User: The target is a bacterial ATP:cob(I)alamin adenosyltransferase.

Target sequence: MDLLATAKALAERVEAEAARVKVPVAVSVMDVHGNLILQHRMNDAPLFALEISERKAYTSALIKVRTADLLPLVQPGQDLFPLLTLACGRFTAMGGGVPIRESGQVVAGLGVSGGATTQEDMAIVDAVVT

Starting nanobody, numbered sequentially: QVQLQESGGGLVQAGGSLRLSCAVSGSSASEYNIGWYRQAPGKQREFVASIDRDGSTKYRDSVKGRFTISRDNAKNTVYLQMNSLKPEDTAVYYCNAFNFSIGDGFYLALYWGQGTQVTVSS

Folding the sequences together gives this model.
Amino acid sequence: MDLLATAKALAERVEAEAARVKVPVAVSVMDVHGNLILQHRMNDAPLFALEISERKAYTSALIKVRTADLLPLVQPGQDLFPLLTLACGRFTAMGGGVPIRESGQVVAGLGVSGGATTQEDMAIVDAVVT
Amino acid sequence: QVQLQESGGGLVQAGGSLRLSCAVSGSSASEYNIGWYRQAPGKQREFVASIDRDGSTKYRDSVKGRFTISRDNAKNTVYLQMNSLKPEDTAVYYCNAFNFSIGDGFYLALYWGQGTQVTVSS
């Protein structure tokens, strides 16, 4: 398995979709051990989008769920609210992170950030991984 | 493989009652914290009620006294009894199961059902 080749292909597809919808983004791909494989920032993407895309990739790689699926469970008073402080605060439930699967196994996490809303980020990521 | 199947939704008049079921397959329901969440169109999915592995229950304030969550281990099913229903309870209701542990390392099992529609008419 060549994760770098996979990450390059995913980033290219993300950037093409982002260009098509005119939403400049940052994209991050991480392995299941929390190691960064690849990170790109498109021209005009907000600089903070790099950090957010990385946290989305980190979360989806390690927890192996769409980051948006965590959101109801991490609200104040909910059982997983403390999750937000684990791993030195690196986890996020902001939508736009998804696990990348191969033969039913999660092999990487993909994170996208740069839209005006997380729904824009989710739309880009969902278009790429379908 | 763990799967969650919701049932029991439907159309009901305000003031009426429904009982939702979340059938768990592939594992024992007693291994999980299980909850009900709901989502109206254009809204964020919100917490309704939960029952933890120890049997402790929690409720959203707006449903306290009207809704009761329970677990039947023999049937491997969690129920949400909804009484005194109001039009604002209209939503798709989702069952959720999770088990979180940091014993020998980080572990999270997290499952969502497909949802069941509840519509409360005035």

Every structure and binding outcome here comes from computation rather than measurement.

The first step mutates the binder's Asn33 to Arg in CDR1 and Phe100 to Tyr in CDR3. Asn33 has no steady target contact, while Phe100 rests on the target's Leu80 and Leu86. Is this bad news for binding?

Advisor: No, good news: predicted binding rises, and both mutations carry forward. Arg33 forms a salt bridge with the target's Asp79, while the binder's Lys58 loses its own. Tyr100 keeps Leu80 but leaves Leu86. The new charge pairing may help, but neither mutation can be credited alone.

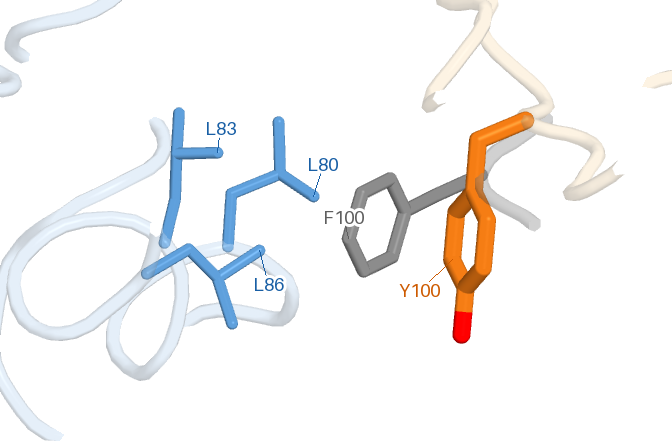
Phe100 to Tyr, with the old side chain gray, the new one orange and the target's Leu80, Leu83 and Leu86 blue. In every panel, a dashed line is a polar contact in that particular model; the discussion ignores those that don't recur across predictions.

User: In CDR3, Phe98 touches the target's Leu73, Asp79 and Leu80. Would one expect Phe98 to Ile to bind less well than the best design so far?

Advisor: Yes, weaker binding is expected, so Phe98 stays. Ile98 reaches only Leu80. Branching right beside the backbone probably gives it an awkward shape for this spot.

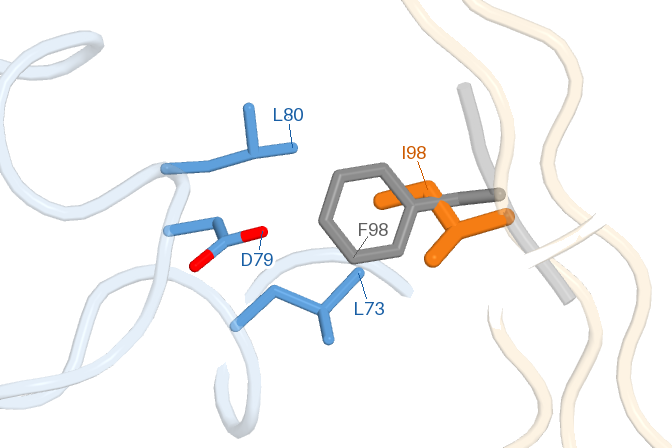
Phe98 to Ile, with the target's Leu73, Asp79 and Leu80.

User: Leu110, also in CDR3, lies against the target's Asp69 and Leu73. After Leu110 to Tyr, how does the binder compare?

Advisor: It is predicted to bind far worse, and Leu110 stays. The complex cannot be modelled with confidence, so there are no new contacts to read. The bulky ring may not fit against the target's helix.

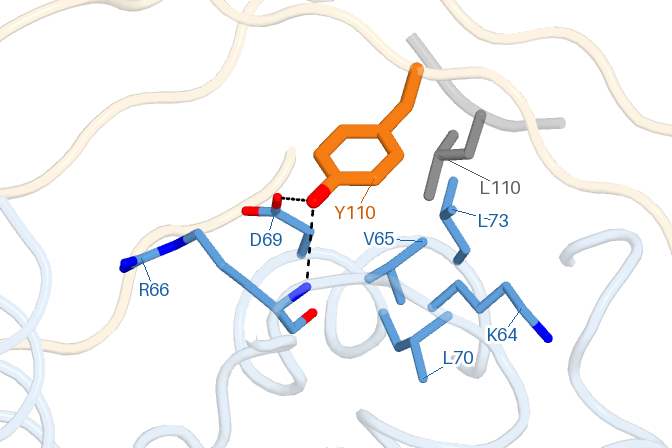
Leu110 to Tyr, with target residues including Val65, Asp69, Leu70 and Leu73.

User: Back to Phe98, which meets the target's Leu73, Asp79 and Leu80. Does Phe98 to Leu gain or lose affinity?

Advisor: It gains predicted affinity and becomes the best design so far. Leu98 gives up Leu73 but holds Asp79 and Leu80, and the binder's Tyr37 now packs against the target's Gln78. Leucine is smaller than phenylalanine and branches farther out than isoleucine, which may let it settle more snugly.

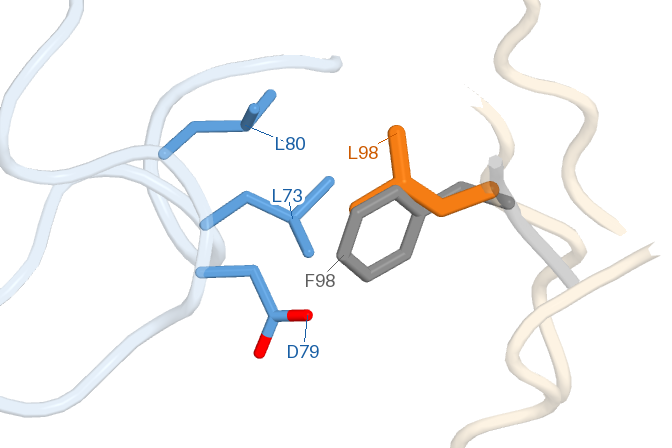
Phe98 to Leu, with the target's Leu73, Asp79 and Leu80.

User: Leu98 now touches the target's Asp79 and Leu80, while Tyr107 in CDR3 has no lasting target contact. Could Leu98 to Phe with Tyr107 to Pro boost binding?

Advisor: No, predicted binding drops sharply, and neither is kept. Phe98 touches the same two residues and Pro107 touches none, so their contacts explain little. Phenylalanine already ranks below leucine here, and proline may add to the cost by constraining the loop's backbone.

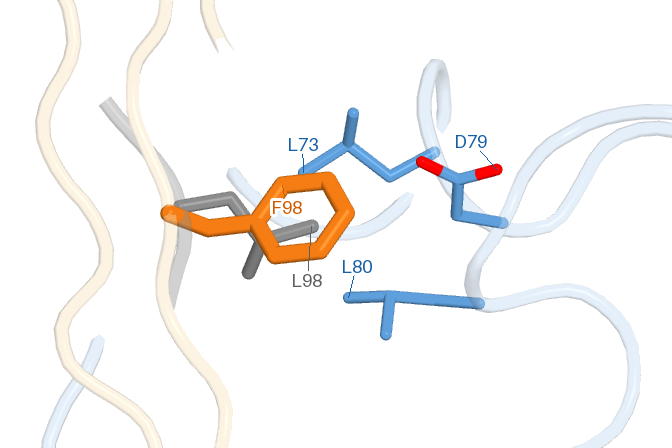
Leu98 to Phe, with the target's Leu73, Asp79 and Leu80.

User: In CDR3, Asn96 grazes the target's Leu73, and Leu108 sits on its Ile63 and Leu80. Is Asn96 to Gly with Leu108 to Gly bad news?

Advisor: Yes, predicted binding suffers badly, so both are discarded. No reliable bound arrangement emerges. Two glycines remove packing surface and could loosen the loop, though this step cannot apportion the blame.

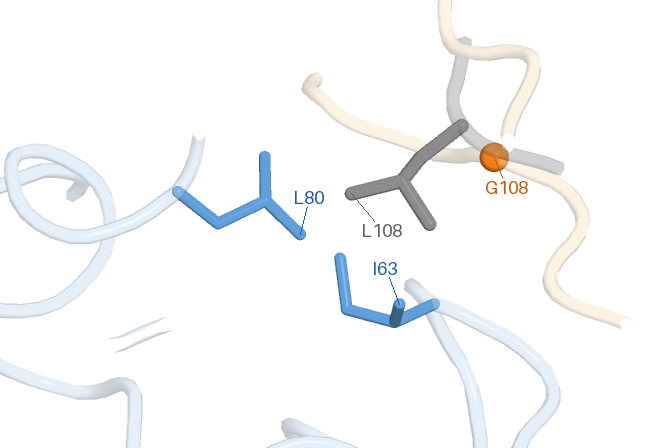
Leu108 to Gly, with the target's Ile63 and Leu80.

User: Take Leu108 alone, still on the target's Ile63 and Leu80. Would one expect weaker binding from Leu108 to Ile?

Advisor: No, better binding is expected, and Ile108 carries forward. It keeps both contacts and adds the target's Leu83, while the binder's Tyr100 gains a hydrogen bond to the target's Asp79. The same hydrophobic bulk, differently branched, seems to fill this patch better.

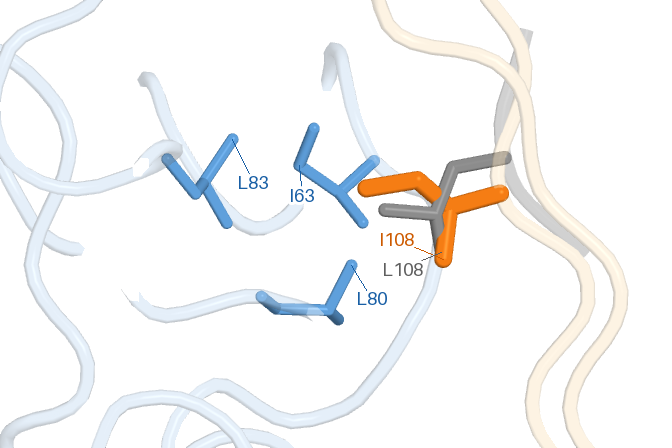
Leu108 to Ile, with the target's Ile63, Leu80 and Leu83.

User: Leu110 now contacts the target's Asp69, Leu70 and Leu73. How does Leu110 to Ile compare with the best design so far?

Advisor: It binds worse in the prediction, so Leu110 remains. Ile110 keeps Leu73 but trades Asp69 and Leu70 for Val65 and Leu80. The binder's Phe106 also loses the target's Ile63 and Leu83, suggesting that the altered shape shifts the loop.

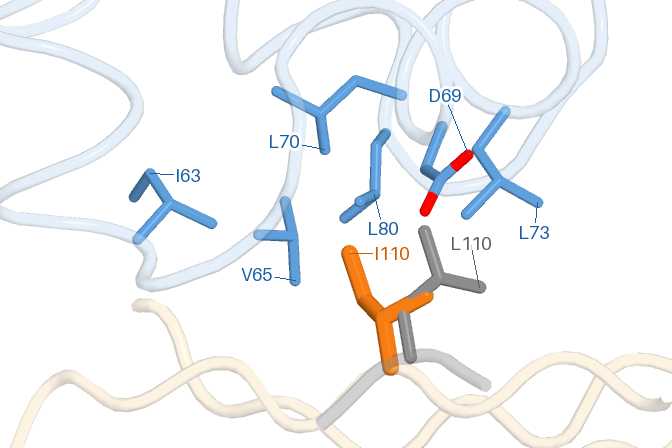
Leu110 to Ile, with target residues including Val65, Asp69, Leu70, Leu73 and Leu80.

User: Ile34 in CDR1 makes no steady contact with the target. Does Ile34 to Val gain or lose affinity?

Advisor: Neither; predicted affinity is about the same, and Ile34 stays. Valine makes no contact either, so trimming a methyl group here probably leaves the interface alone.

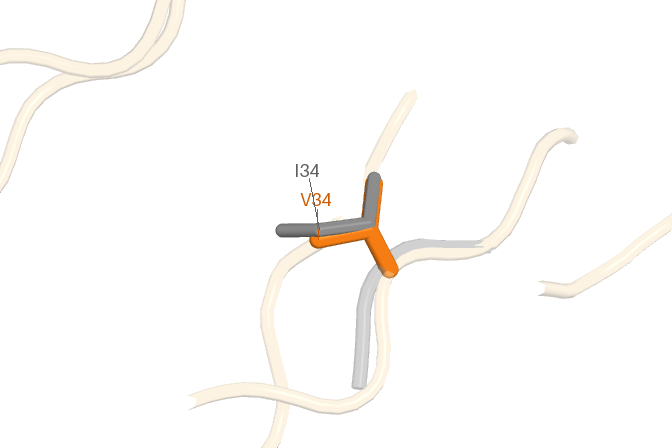
Ile34 to Val, with no target residue close enough to draw.

User: Asp52 in CDR2 also lacks a steady target contact. Could Asp52 to Asn boost binding?

Advisor: No, predicted binding stays level, and the mutation is not adopted. Asn52 finds no partner. Removing a negative charge might seem useful against the target's Asp79, but it brings no evident benefit.

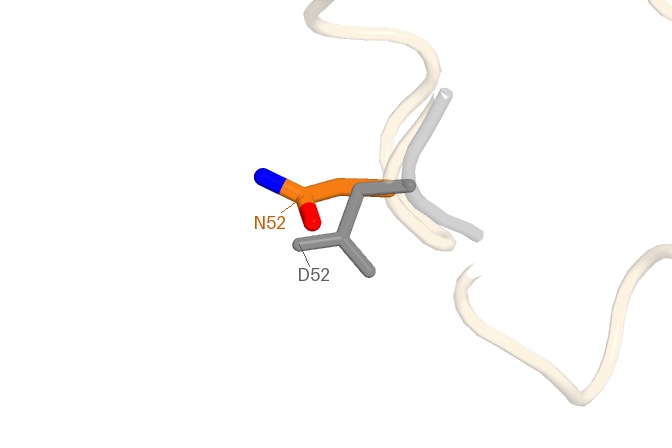
Asp52 to Asn, with no target residue near enough to show.

User: Ser28 and Ala29 in CDR1 sit clear of the target. Is Ser28 to Thr with Ala29 to Phe bad news?

Advisor: No, the prediction is neutral, and the best design so far stands. Neither new side chain engages the target, so the extra bulk presumably has nothing to pack against.

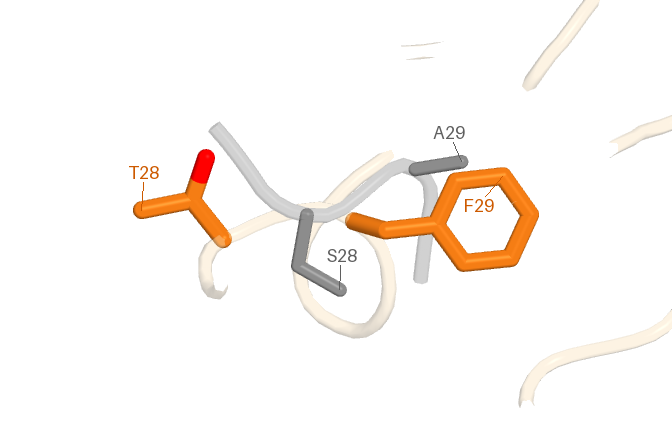
Ser28 to Thr and Ala29 to Phe, with no target residue in drawing range.

User: Leu98 still rests on the target's Asp79 and Leu80. Would one expect Leu98 to Trp to bind less well?

Advisor: Yes, much weaker binding is expected, and Leu98 stays. Trp98 adds the target's Leu73, but its neighbors pay. The binder's Arg33 loses its packing against Asp79, Tyr100 its hydrogen bond to that residue, and Tyr37 its packing against the target's Gln78. The large ring probably crowds them, so an extra contact need not mean a better fit.

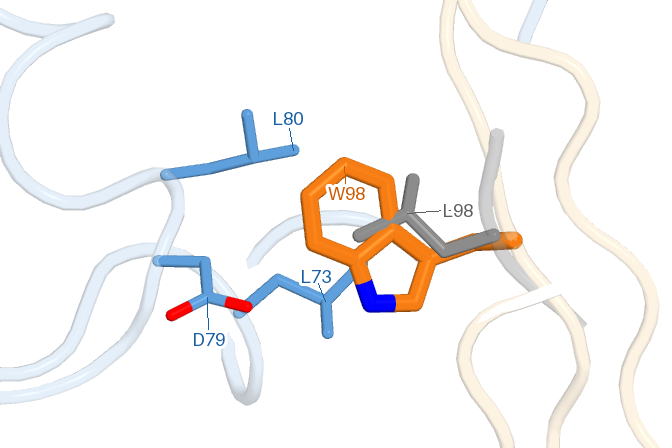
Leu98 to Trp, with the target's Leu73, Asp79 and Leu80.

User: Ser101 in CDR3 has no steady hold on the target. How does the binder fare after Ser101 to Arg?

Advisor: Predicted binding is comparable, and Ser101 is retained. Arg101 finds no partner. The binder's Tyr100 loses its hydrogen bond to the target's Asp79, and Phe106 its contact with the target's Leu83, which suggests neither contact is decisive.

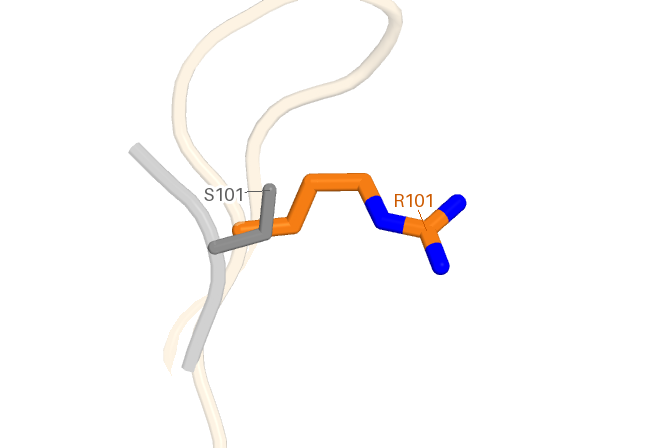
Ser101 to Arg, with no target residue close enough to draw.

User: Neither Ser28 in CDR1 nor Gly103 in CDR3 steadily touches the target. Does Ser28 to Thr with Gly103 to Ser gain or lose affinity?

Advisor: Neither; computed affinity is roughly conserved, and the pair is set aside. Both new residues stay off the target, and the loop appears to tolerate serine in place of this glycine.

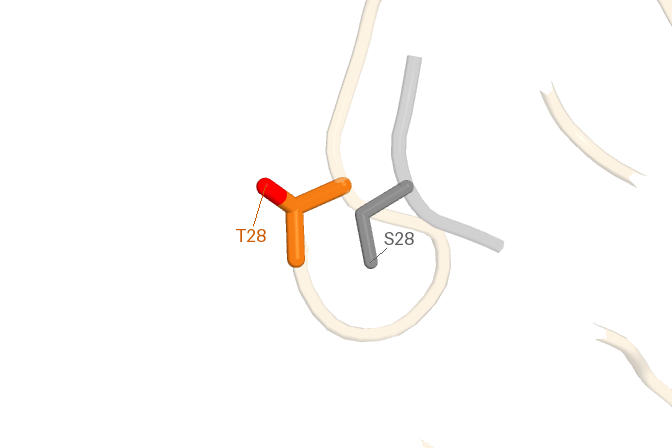
Ser28 to Thr, with no target residue near enough to show.

User: Ile108 nestles against the target's Ile63, Leu80 and Leu83. Could Ile108 to Asn boost binding?

Advisor: No, predicted binding falls steeply, so Ile108 stays. Asn108 keeps only Ile63, and the binder's Tyr100 loses its hydrogen bond to the target's Asp79. A polar amide is probably a poor match for three hydrophobic side chains.

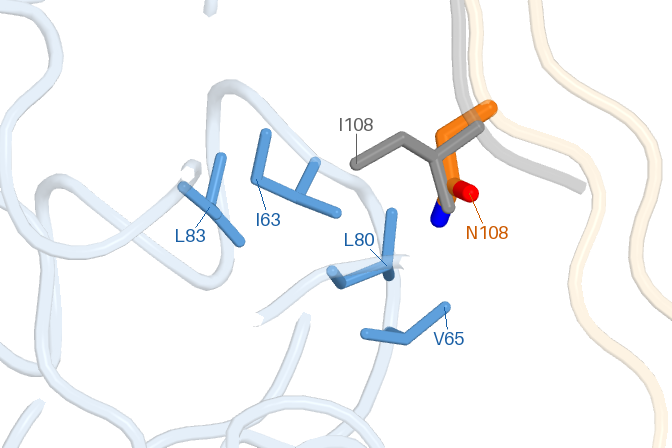
Ile108 to Asn, with the target's Ile63, Val65, Leu80 and Leu83.

User: Which design is best overall, and what does this target want?

Advisor: The best combines Asn33 to Arg, Phe98 to Leu, Phe100 to Tyr and Leu108 to Ile. It is predicted to bind far better than the starting nanobody, with a confidently modelled interface.

Final sequence: QVQLQESGGGLVQAGGSLRLSCAVSGSSASEYRIGWYRQAPGKQREFVASIDRDGSTKYRDSVKGRFTISRDNAKNTVYLQMNSLKPEDTAVYYCNALNYSIGDGFYIALYWGQGTQVTVSS

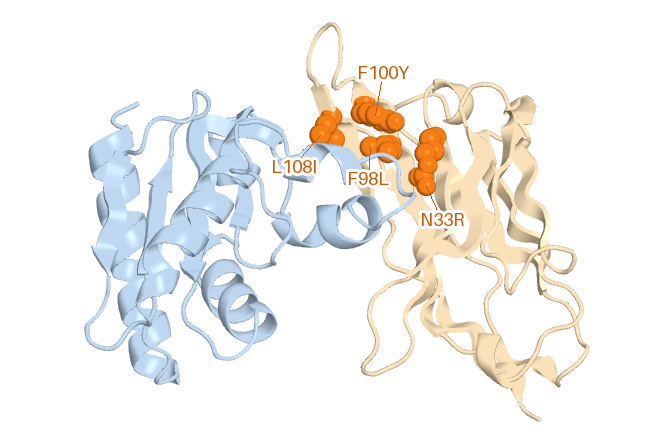
The final complex, with the target pale blue, the binder pale orange and side chains that differ from the start as orange spheres.

The predictions favor a CDR3 that covers the target's hydrophobic patch with medium-sized aliphatic side chains of the proper shape: Leu98 on Asp79 and Leu80, Ile108 on Ile63, Leu80 and Leu83, and Leu110 on Asp69, Leu70 and Leu73. The binder's Ile102 and Phe106 extend that cover, reaching the target's Pro82 and Leu86, and its Ile63 and Leu83, respectively.

They also favor Arg33 and Tyr100, introduced together, which offer the target's Asp79 a salt bridge and a hydrogen bond. The framework's Tyr37, Arg45, Phe47 and Trp112, never varied here, between them hold the target's Asp69, Pro72 and Gln78.

The predictions argue against aromatic rings or isoleucine at binder position 98, tyrosine or isoleucine at 110, and asparagine at 108. Glycines at 96 and 108 together, and proline at 107 alongside Phe98, also fare badly. The mutations tried at the noncontacting positions 28, 29, 34, 52, 101 and 103 make little predicted difference.